# Designing a nanobody against a putative pre-16S rRNA nuclease

Target, a putative pre-16S rRNA nuclease from Burkholderiales: MPGEPRRAGAEETLLAFDFGTKKIGIAIGNTLTRQATPMEIIHSEVRDVRFGRIAALLREWQPQRLIVGLALAADGGEQEATARCRRFANQLHGRFGLPVELVDERGSSMQAQALLGTNAPDDAAAAAVILQRYLDSLPA

Starting nanobody, numbered sequentially rather than by an antibody scheme: QVQLQESGGGLVQAGGSLRLSCVASGRLSSYNDMVWFRQAPGKERKFVAAILRGFTVYAESVKGRFTISRDNAKNTVHLQMNSLKPEDTAVYYCHSFNFRTQRQYWGKGTQVTVSS

Folding the sequences together gives this model.
């Protein structure tokens, strides 16, 4: 049916990224239970190693949508890290052809520390917070 | 097909402990998450804890008191609940989503009642 919008959130698997220049935190979730779980940290700074690992994760987990945290300044202003997150999102879309959503990540590291008490690394927990914010924003 | 069955619920005094189990009839793979939800009477179902490939996450209200664990040899997920409070009273549901097949599975639930 051309032109008719469909309800967002039908049975999608999602990967979320907490992008950093040194590490990339990764989390996974789904729109049915709307629960995010930390999954992995990519520790390499080498571009081809990072995207090679991401490609393997996409092949393995087959998500329908990607989520990237947007590193805004505390006052909501843009900063150099913000531009890097936008570029990373564009690279994900260009390389893999999947929809990419940007999510405000302000305070996500502090909120991720509240999730500690597990063996999850901080950056993967931050990615889970980012993904959880996206899932919580979807209509009921 | 995976079917989930919870056990270990019951009546306990505040400050006490219970250990919930969720047994799967089919094989749980590394592509399955395992999630505990709970639902108090007249309330919406709420997240409690999740585990995927050894990574765990907890609701803030249970952090430090509850521990989720997974025993792959027995096809079982556990929720150890310590320092129980009356507000923990609910039906506890086990859930799994398989990220390869995108199928979900729910248990029937087990009642936990914490008396003051």
């Amino acid at each position: 049916m051309p032109g008719e919008p469909r309800r967002a959130g039908a049975e999608e698997t999602l990967l979320a990224f907490d992008f950093g220049t040194k590490k990339i935190g990764i989390a996974i979730g789904n729109t049915l239970t709307r629960q995010a779980t930390p999954m992995e940290i990519i520790h390499s700074e080498v571009r081809d190693v990072r995207f090679g690992r991401i490609a393997a994760l996409l092949r393995e987990w087959q998500p329908q949508r990607l989520i990237v945290g947007l590193a805004l300044a505390a006052d909501g202003g843009e900063q150099e890290a913000t531009a890097r997150c936008r570029r990373f999102a564009n690279q994900l879309h260009g390389r893999f052809g999947l929809p990419v959503e940007l999510v405000d990540e302000r305070g996500s590291s502090m909120q991720a520390q509240a999730l500690l008490g597990t063996n999850a690394p901080d950056d993967a927990a931050a990615a889970a917070v980012i993904l959880q914010r996206y899932l919580d924003s979807l209509p009921a | 097909q995976v079917q989930l069955q919870e056990s270990g619920g019951g009546l306990v005094q505040a400050g006490g402990s219970l250990r919930l189990s969720c047994v799967a009839s089919g094989r749980l793979s590394s592509y399955n998450d395992m999630v505990w939800f709970r639902q108090a009477p007249g309330k919406e179902r709420k997240f409690v804890a999740a585990i995927l490939r050894g990574f765990t996450v907890y609701a803030e209200s249970v952090k430090g008191r509850f521990t989720i664990s997974r025993d792959n040899a027995k096809n079982t997920v556990h929720l150890q609940m310590n320092s129980l409070k009356p507000e923990d009273t609910a039906v506890y549901y086990c859930h799994s989503f398989n990220f390869r097949t995108q199928r979900q599975y729910w248990g029937k639930g087990t009642q936990v009642t914490v008396s003051s």

All structures and binding effects here are computed, not measured.

## The CDR2 and CDR3 loops

Q: Step 1 combines F55L and R100Y. The binder's F55 (CDR2) rests on target P38, M39, A120 and P121, while its R100 (CDR3) grazes target E60 and Q62. Can I order this without worrying about losing binding?

A: No, predicted binding drops sharply, and no reliable pose emerges. Either replacement could be responsible. The starting design remains the parent, meaning the best so far.

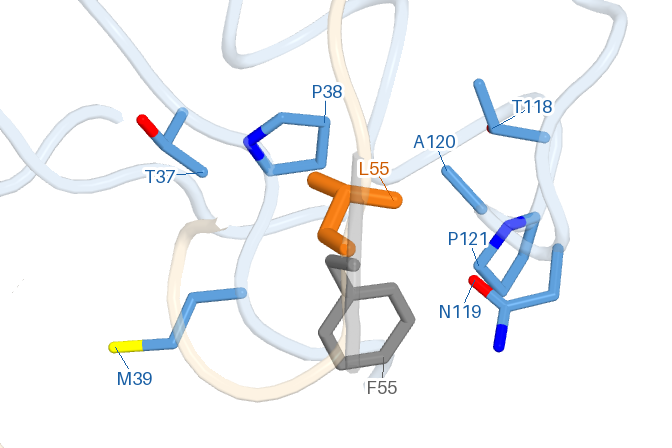
F55L overlaid on the parent's pose near P38, M39 and A120, with the old side chain gray, the new orange and target residues blue. Only one of the repeated predictions is pictured each time, with dashes for its possible hydrogen bonds; some don't hold up in repeat predictions, and the text doesn't count them.

Q: Binder Q102 in CDR3 hydrogen-bonds to target Q64. Would swapping the parent for Q102N improve our hit?

A: No, the predicted change is lateral, so the parent stays. The shorter amide loses the bond and only brushes target T13, suggesting that bond contributes little.

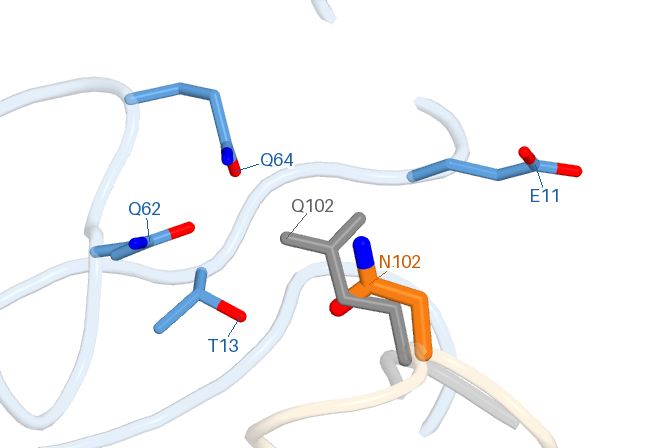
Q102N near target T13 and Q64.

Q: Step 3 pairs F55Y, beside target P38 and M39, with F99P. The binder's F99 (CDR3) covers target T13, I28, G29 and W61. Would this count as affinity maturation?

A: No, predicted affinity erodes badly, leaving no credible pose. Proline removes an aromatic ring and constrains the loop, though tyrosine's added hydroxyl may also matter.

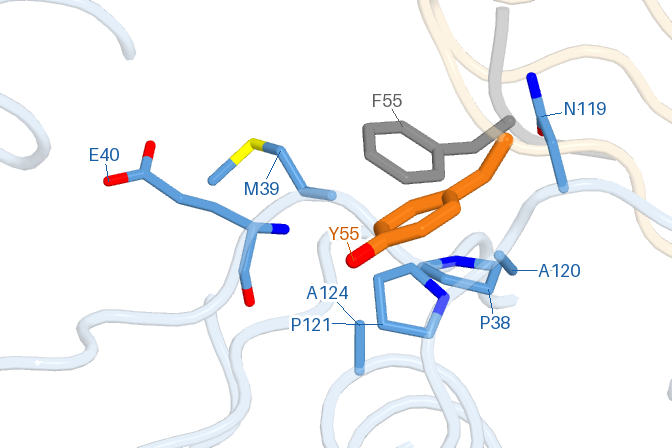
F55Y overlaid on the parent's pose near target P38, M39 and P121.

## CDR1 and the surface around target N30 and W61

Q: Binder L28 in CDR1 makes no lasting target contact. Is L28I an upgrade?

A: No, it is a predicted sidegrade and is not kept. Isoleucine makes no lasting contact either, which probably explains the indifference.

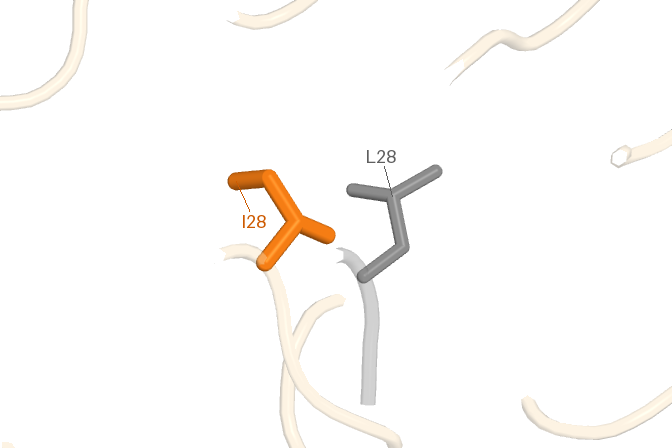
L28I, with no target residue close enough to draw.

Q: Binder F97 in CDR3 lies against target N30 and L32. How does F97D change predicted affinity?

A: It falls steeply, and the model finds no dependable pose. This lone replacement implicates position 97 directly. A small, charged carboxylate is probably a poor substitute for a ring against leucine.

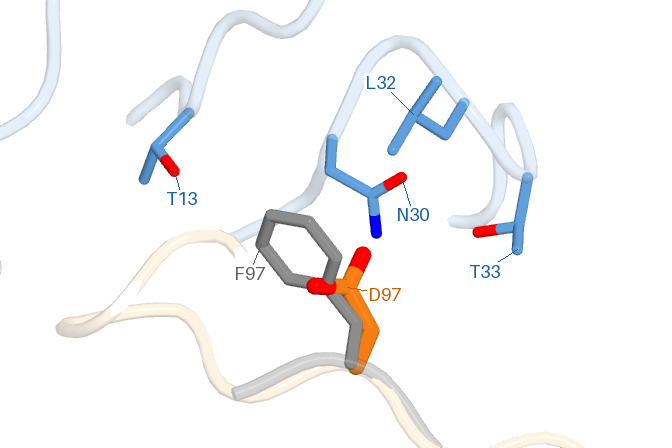
F97D overlaid on the parent's pose near target N30 and L32.

Q: Step 6 combines Y31N with F99T. The binder's Y31 (CDR1) hydrogen-bonds to target E60 and leans on E60 and W61, which F99 also touches. Would this strengthen the grip?

A: No, the predicted grip is much weaker, with no trustworthy pose. Losing both rings around target W61 is a plausible cause, but their shares cannot be separated.

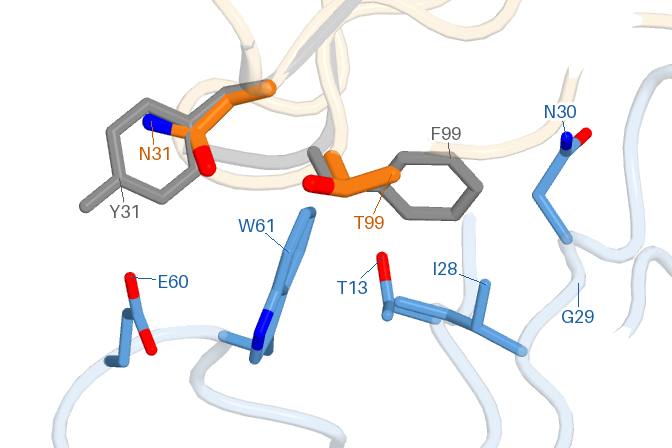
Y31N and F99T overlaid on the parent's pose near target I28, E60 and W61.

Q: Step 7 makes F55N and Q102P, where the binder meets target P38 and M39 and bonds to target Q64, respectively. Can I order it without risking binding?

A: No, binding is expected to drop heavily, and the pose becomes uncertain. Asparagine may suit that nonpolar patch poorly, or proline may distort CDR3.

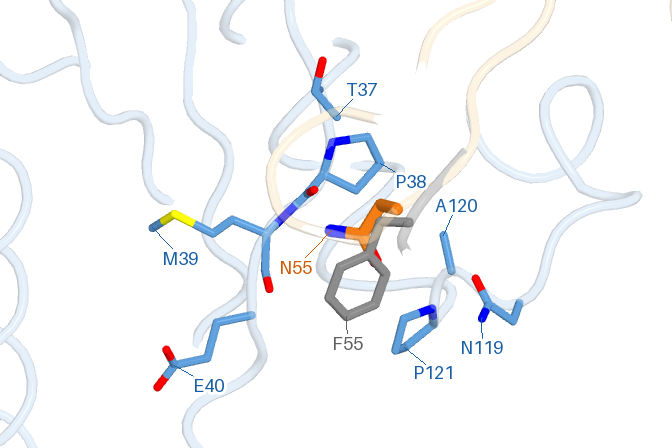
F55N overlaid on the parent's pose near target P38, M39 and A120.

Q: Binder R53 (CDR2) forms a salt bridge with target E60 and, like F99, touches target W61. Would swapping the parent for R53W with F99S improve our hit?

A: No, it is a major predicted setback, without a convincing pose. Tryptophan cannot pair charges with glutamate, and serine offers little nonpolar surface. Either loss might suffice.

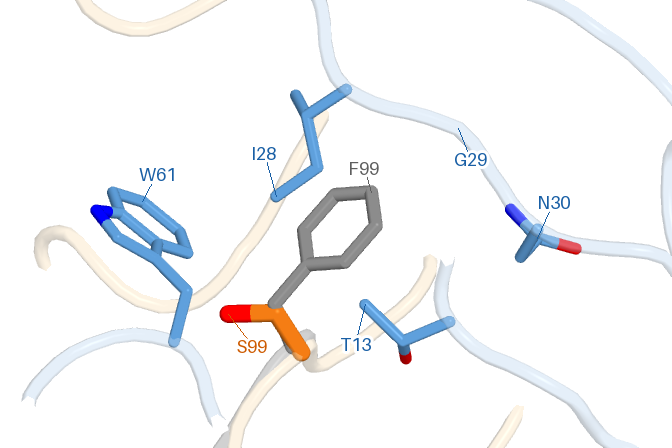
F99S overlaid on the parent's pose near target I28, G29 and W61.

Q: Step 9 joins D33H and F99W. Binder D33 (CDR1) skims target N30, while F99 sits on the patch around target I28. Would this mature affinity?

A: No, computed affinity erodes severely, and no pose is reliable. A larger ring at 99 may not fit, although histidine could be the problem instead.

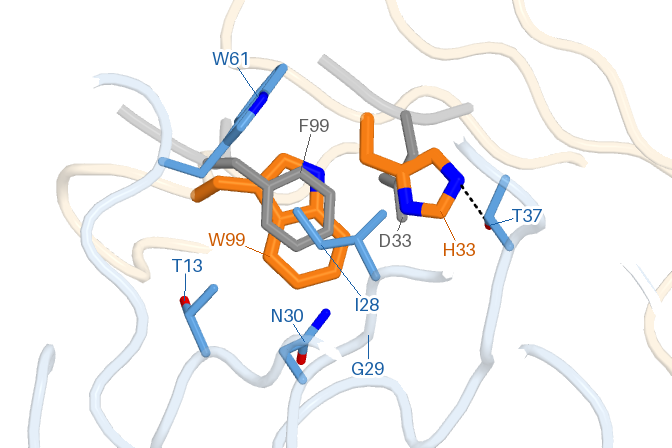
D33H and F99W near target I28, N30 and W61.

Q: Step 10 makes Y31I and F99P, replacing the two binder rings that touch target W61. Is it an upgrade?

A: No, it is a large predicted downgrade with no settled pose. Isoleucine stays hydrophobic but cannot hydrogen-bond to target E60, and proline may again disrupt CDR3. The starting design is still the parent.

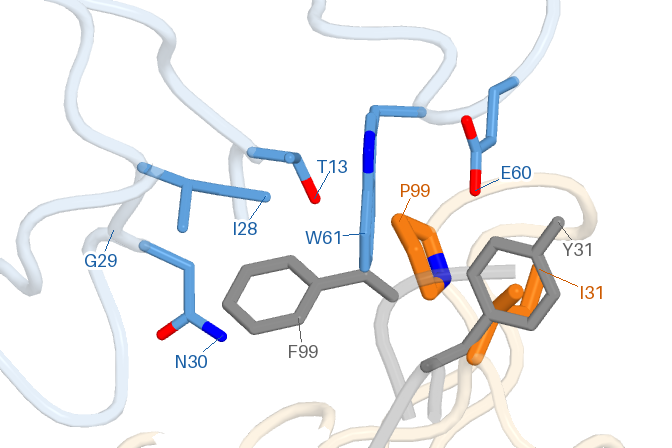
Y31I and F99P near target I28, E60 and W61.

## The patch around target P38

Q: Step 11 combines D33V, next to target N30, with V57Y. The binder's V57 (CDR2) contacts target P38 and L115. What happens to predicted affinity?

A: It rises, and this variant becomes the parent. The pose shifts: binder V33 grazes target T37, and Y57 spans target P38 and the helix residue A128. The binder's own E60 now meets target L115, and its H95 gains a hydrogen bond to target T33, while its G54 loses a backbone bond to target N119. A broader ring at 57 or removing the charge at 33 could explain the gain, as neither is tested alone.

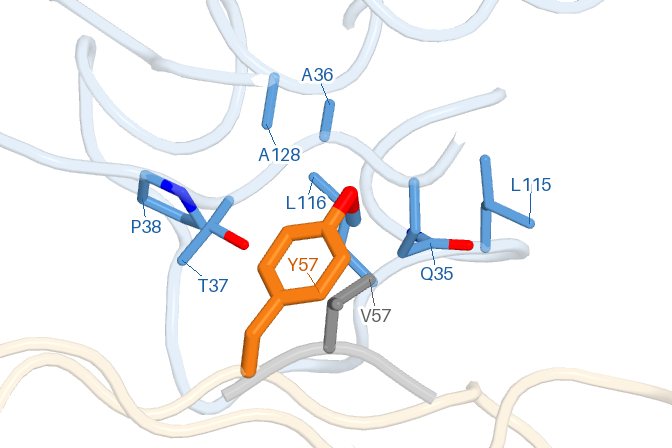
V57Y near target P38, L115 and A128.

Q: In the shifted pose, binder F55 lies on target M39 and E40. Would F55V strengthen the grip?

A: Yes, predicted binding strengthens greatly, giving a new parent. Valine nestles against target P38 and A120, where a compact nonpolar group seems to fit better than the ring. The earlier leucine, tyrosine and asparagine variants had a different parent and a second replacement each, so they are not direct comparisons.

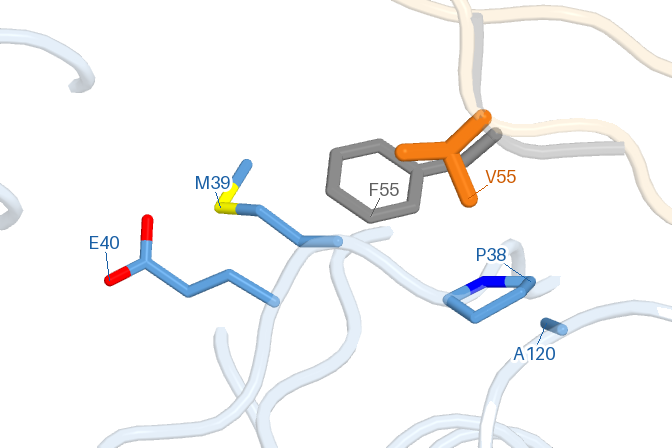
F55V near target P38, M39, E40 and A120.

## CDR3 and its CDR1 neighbor

Q: Binder Q102 still hydrogen-bonds to target Q64. Can I order Q102S without worrying about losing binding?

A: Yes, predicted binding holds steady, though the parent is retained. Serine gives up the bond and only brushes target L32. As with asparagine, the bond appears dispensable.

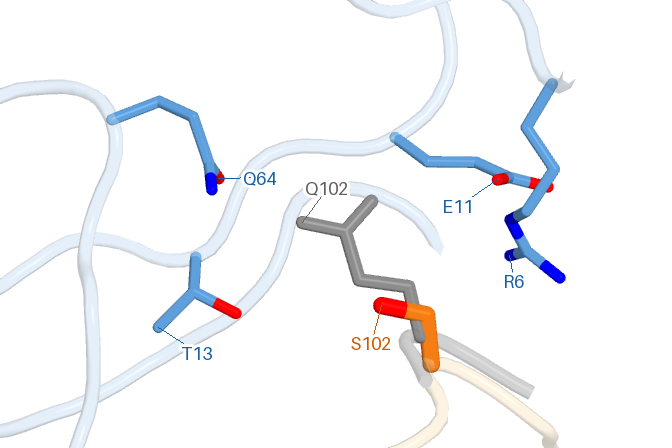
Q102S near target T13 and Q64.

Q: Binder R100 makes only glancing contact with target E60. Would swapping the parent for R100L improve our hit?

A: No, the predicted change is lateral and is not adopted. Leucine also just grazes E60, so the charge seems unimportant. Elsewhere, binder F97 trades target L32 for T33, while binder F37 loses its contact with T33 and H95 its hydrogen bond, with little net effect.

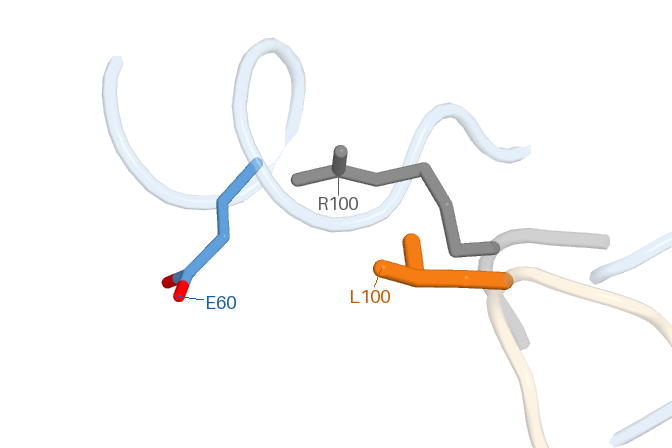
R100L near target E60.

Q: Step 15 pairs Y31N with F97S. Binder Y31 engages target E60 and W61, and F97 covers target N30 and L32. Would this mature affinity?

A: No, predicted affinity erodes sharply, and no dependable pose remains. Losing the ring at 97 could suffice, as F97D suggests, but Y31N may contribute.

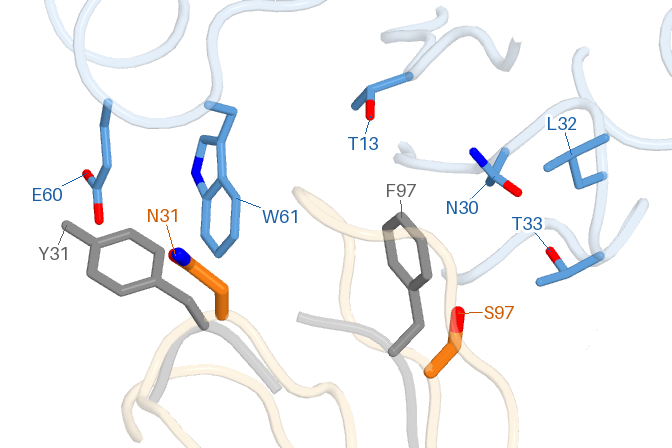
Y31N and F97S near target N30, L32, E60 and W61.

## What this target wants

The best design comes from step 12 and carries D33V, F55V and V57Y. It is predicted to bind far better than the start, with a confidently modelled interface.

Final sequence: QVQLQESGGGLVQAGGSLRLSCVASGRLSSYNVMVWFRQAPGKERKFVAAILRGVTYYAESVKGRFTISRDNAKNTVHLQMNSLKPEDTAVYYCHSFNFRTQRQYWGKGTQVTVSS

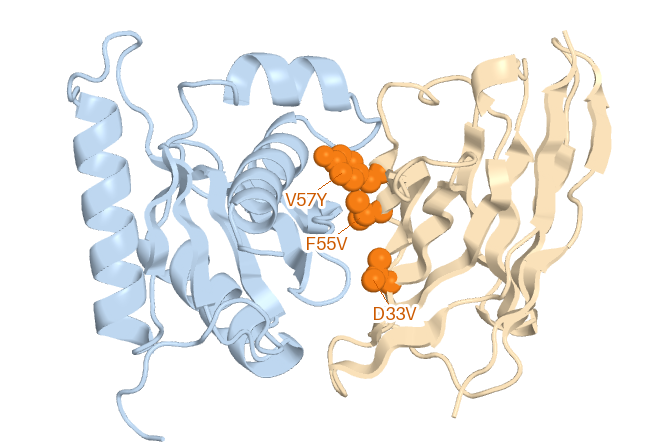
The final complex, with the target pale blue, the binder pale orange and the changed side chains as orange spheres.

The predictions favor compact, nonpolar V55 against target P38 and A120, in a binder that also has V33 and an aromatic Y57 reaching target A128. They favor keeping F97 on target N30 and L32.

F99 on the target's T13, I28, G29 and W61 patch is also worth keeping, as are hydrogen-bonding Y31 and positively charged R53 at target E60 and W61. Every variant altering these three fares far worse in prediction, though always with a second replacement present.

Binder positions 28, 100 and 102 tolerate the single replacements tried, without predicted gain. The predictions argue against a negative charge at 97 and, less directly, against proline in CDR3 or small polar residues in place of the rings at 31, 97 and 99.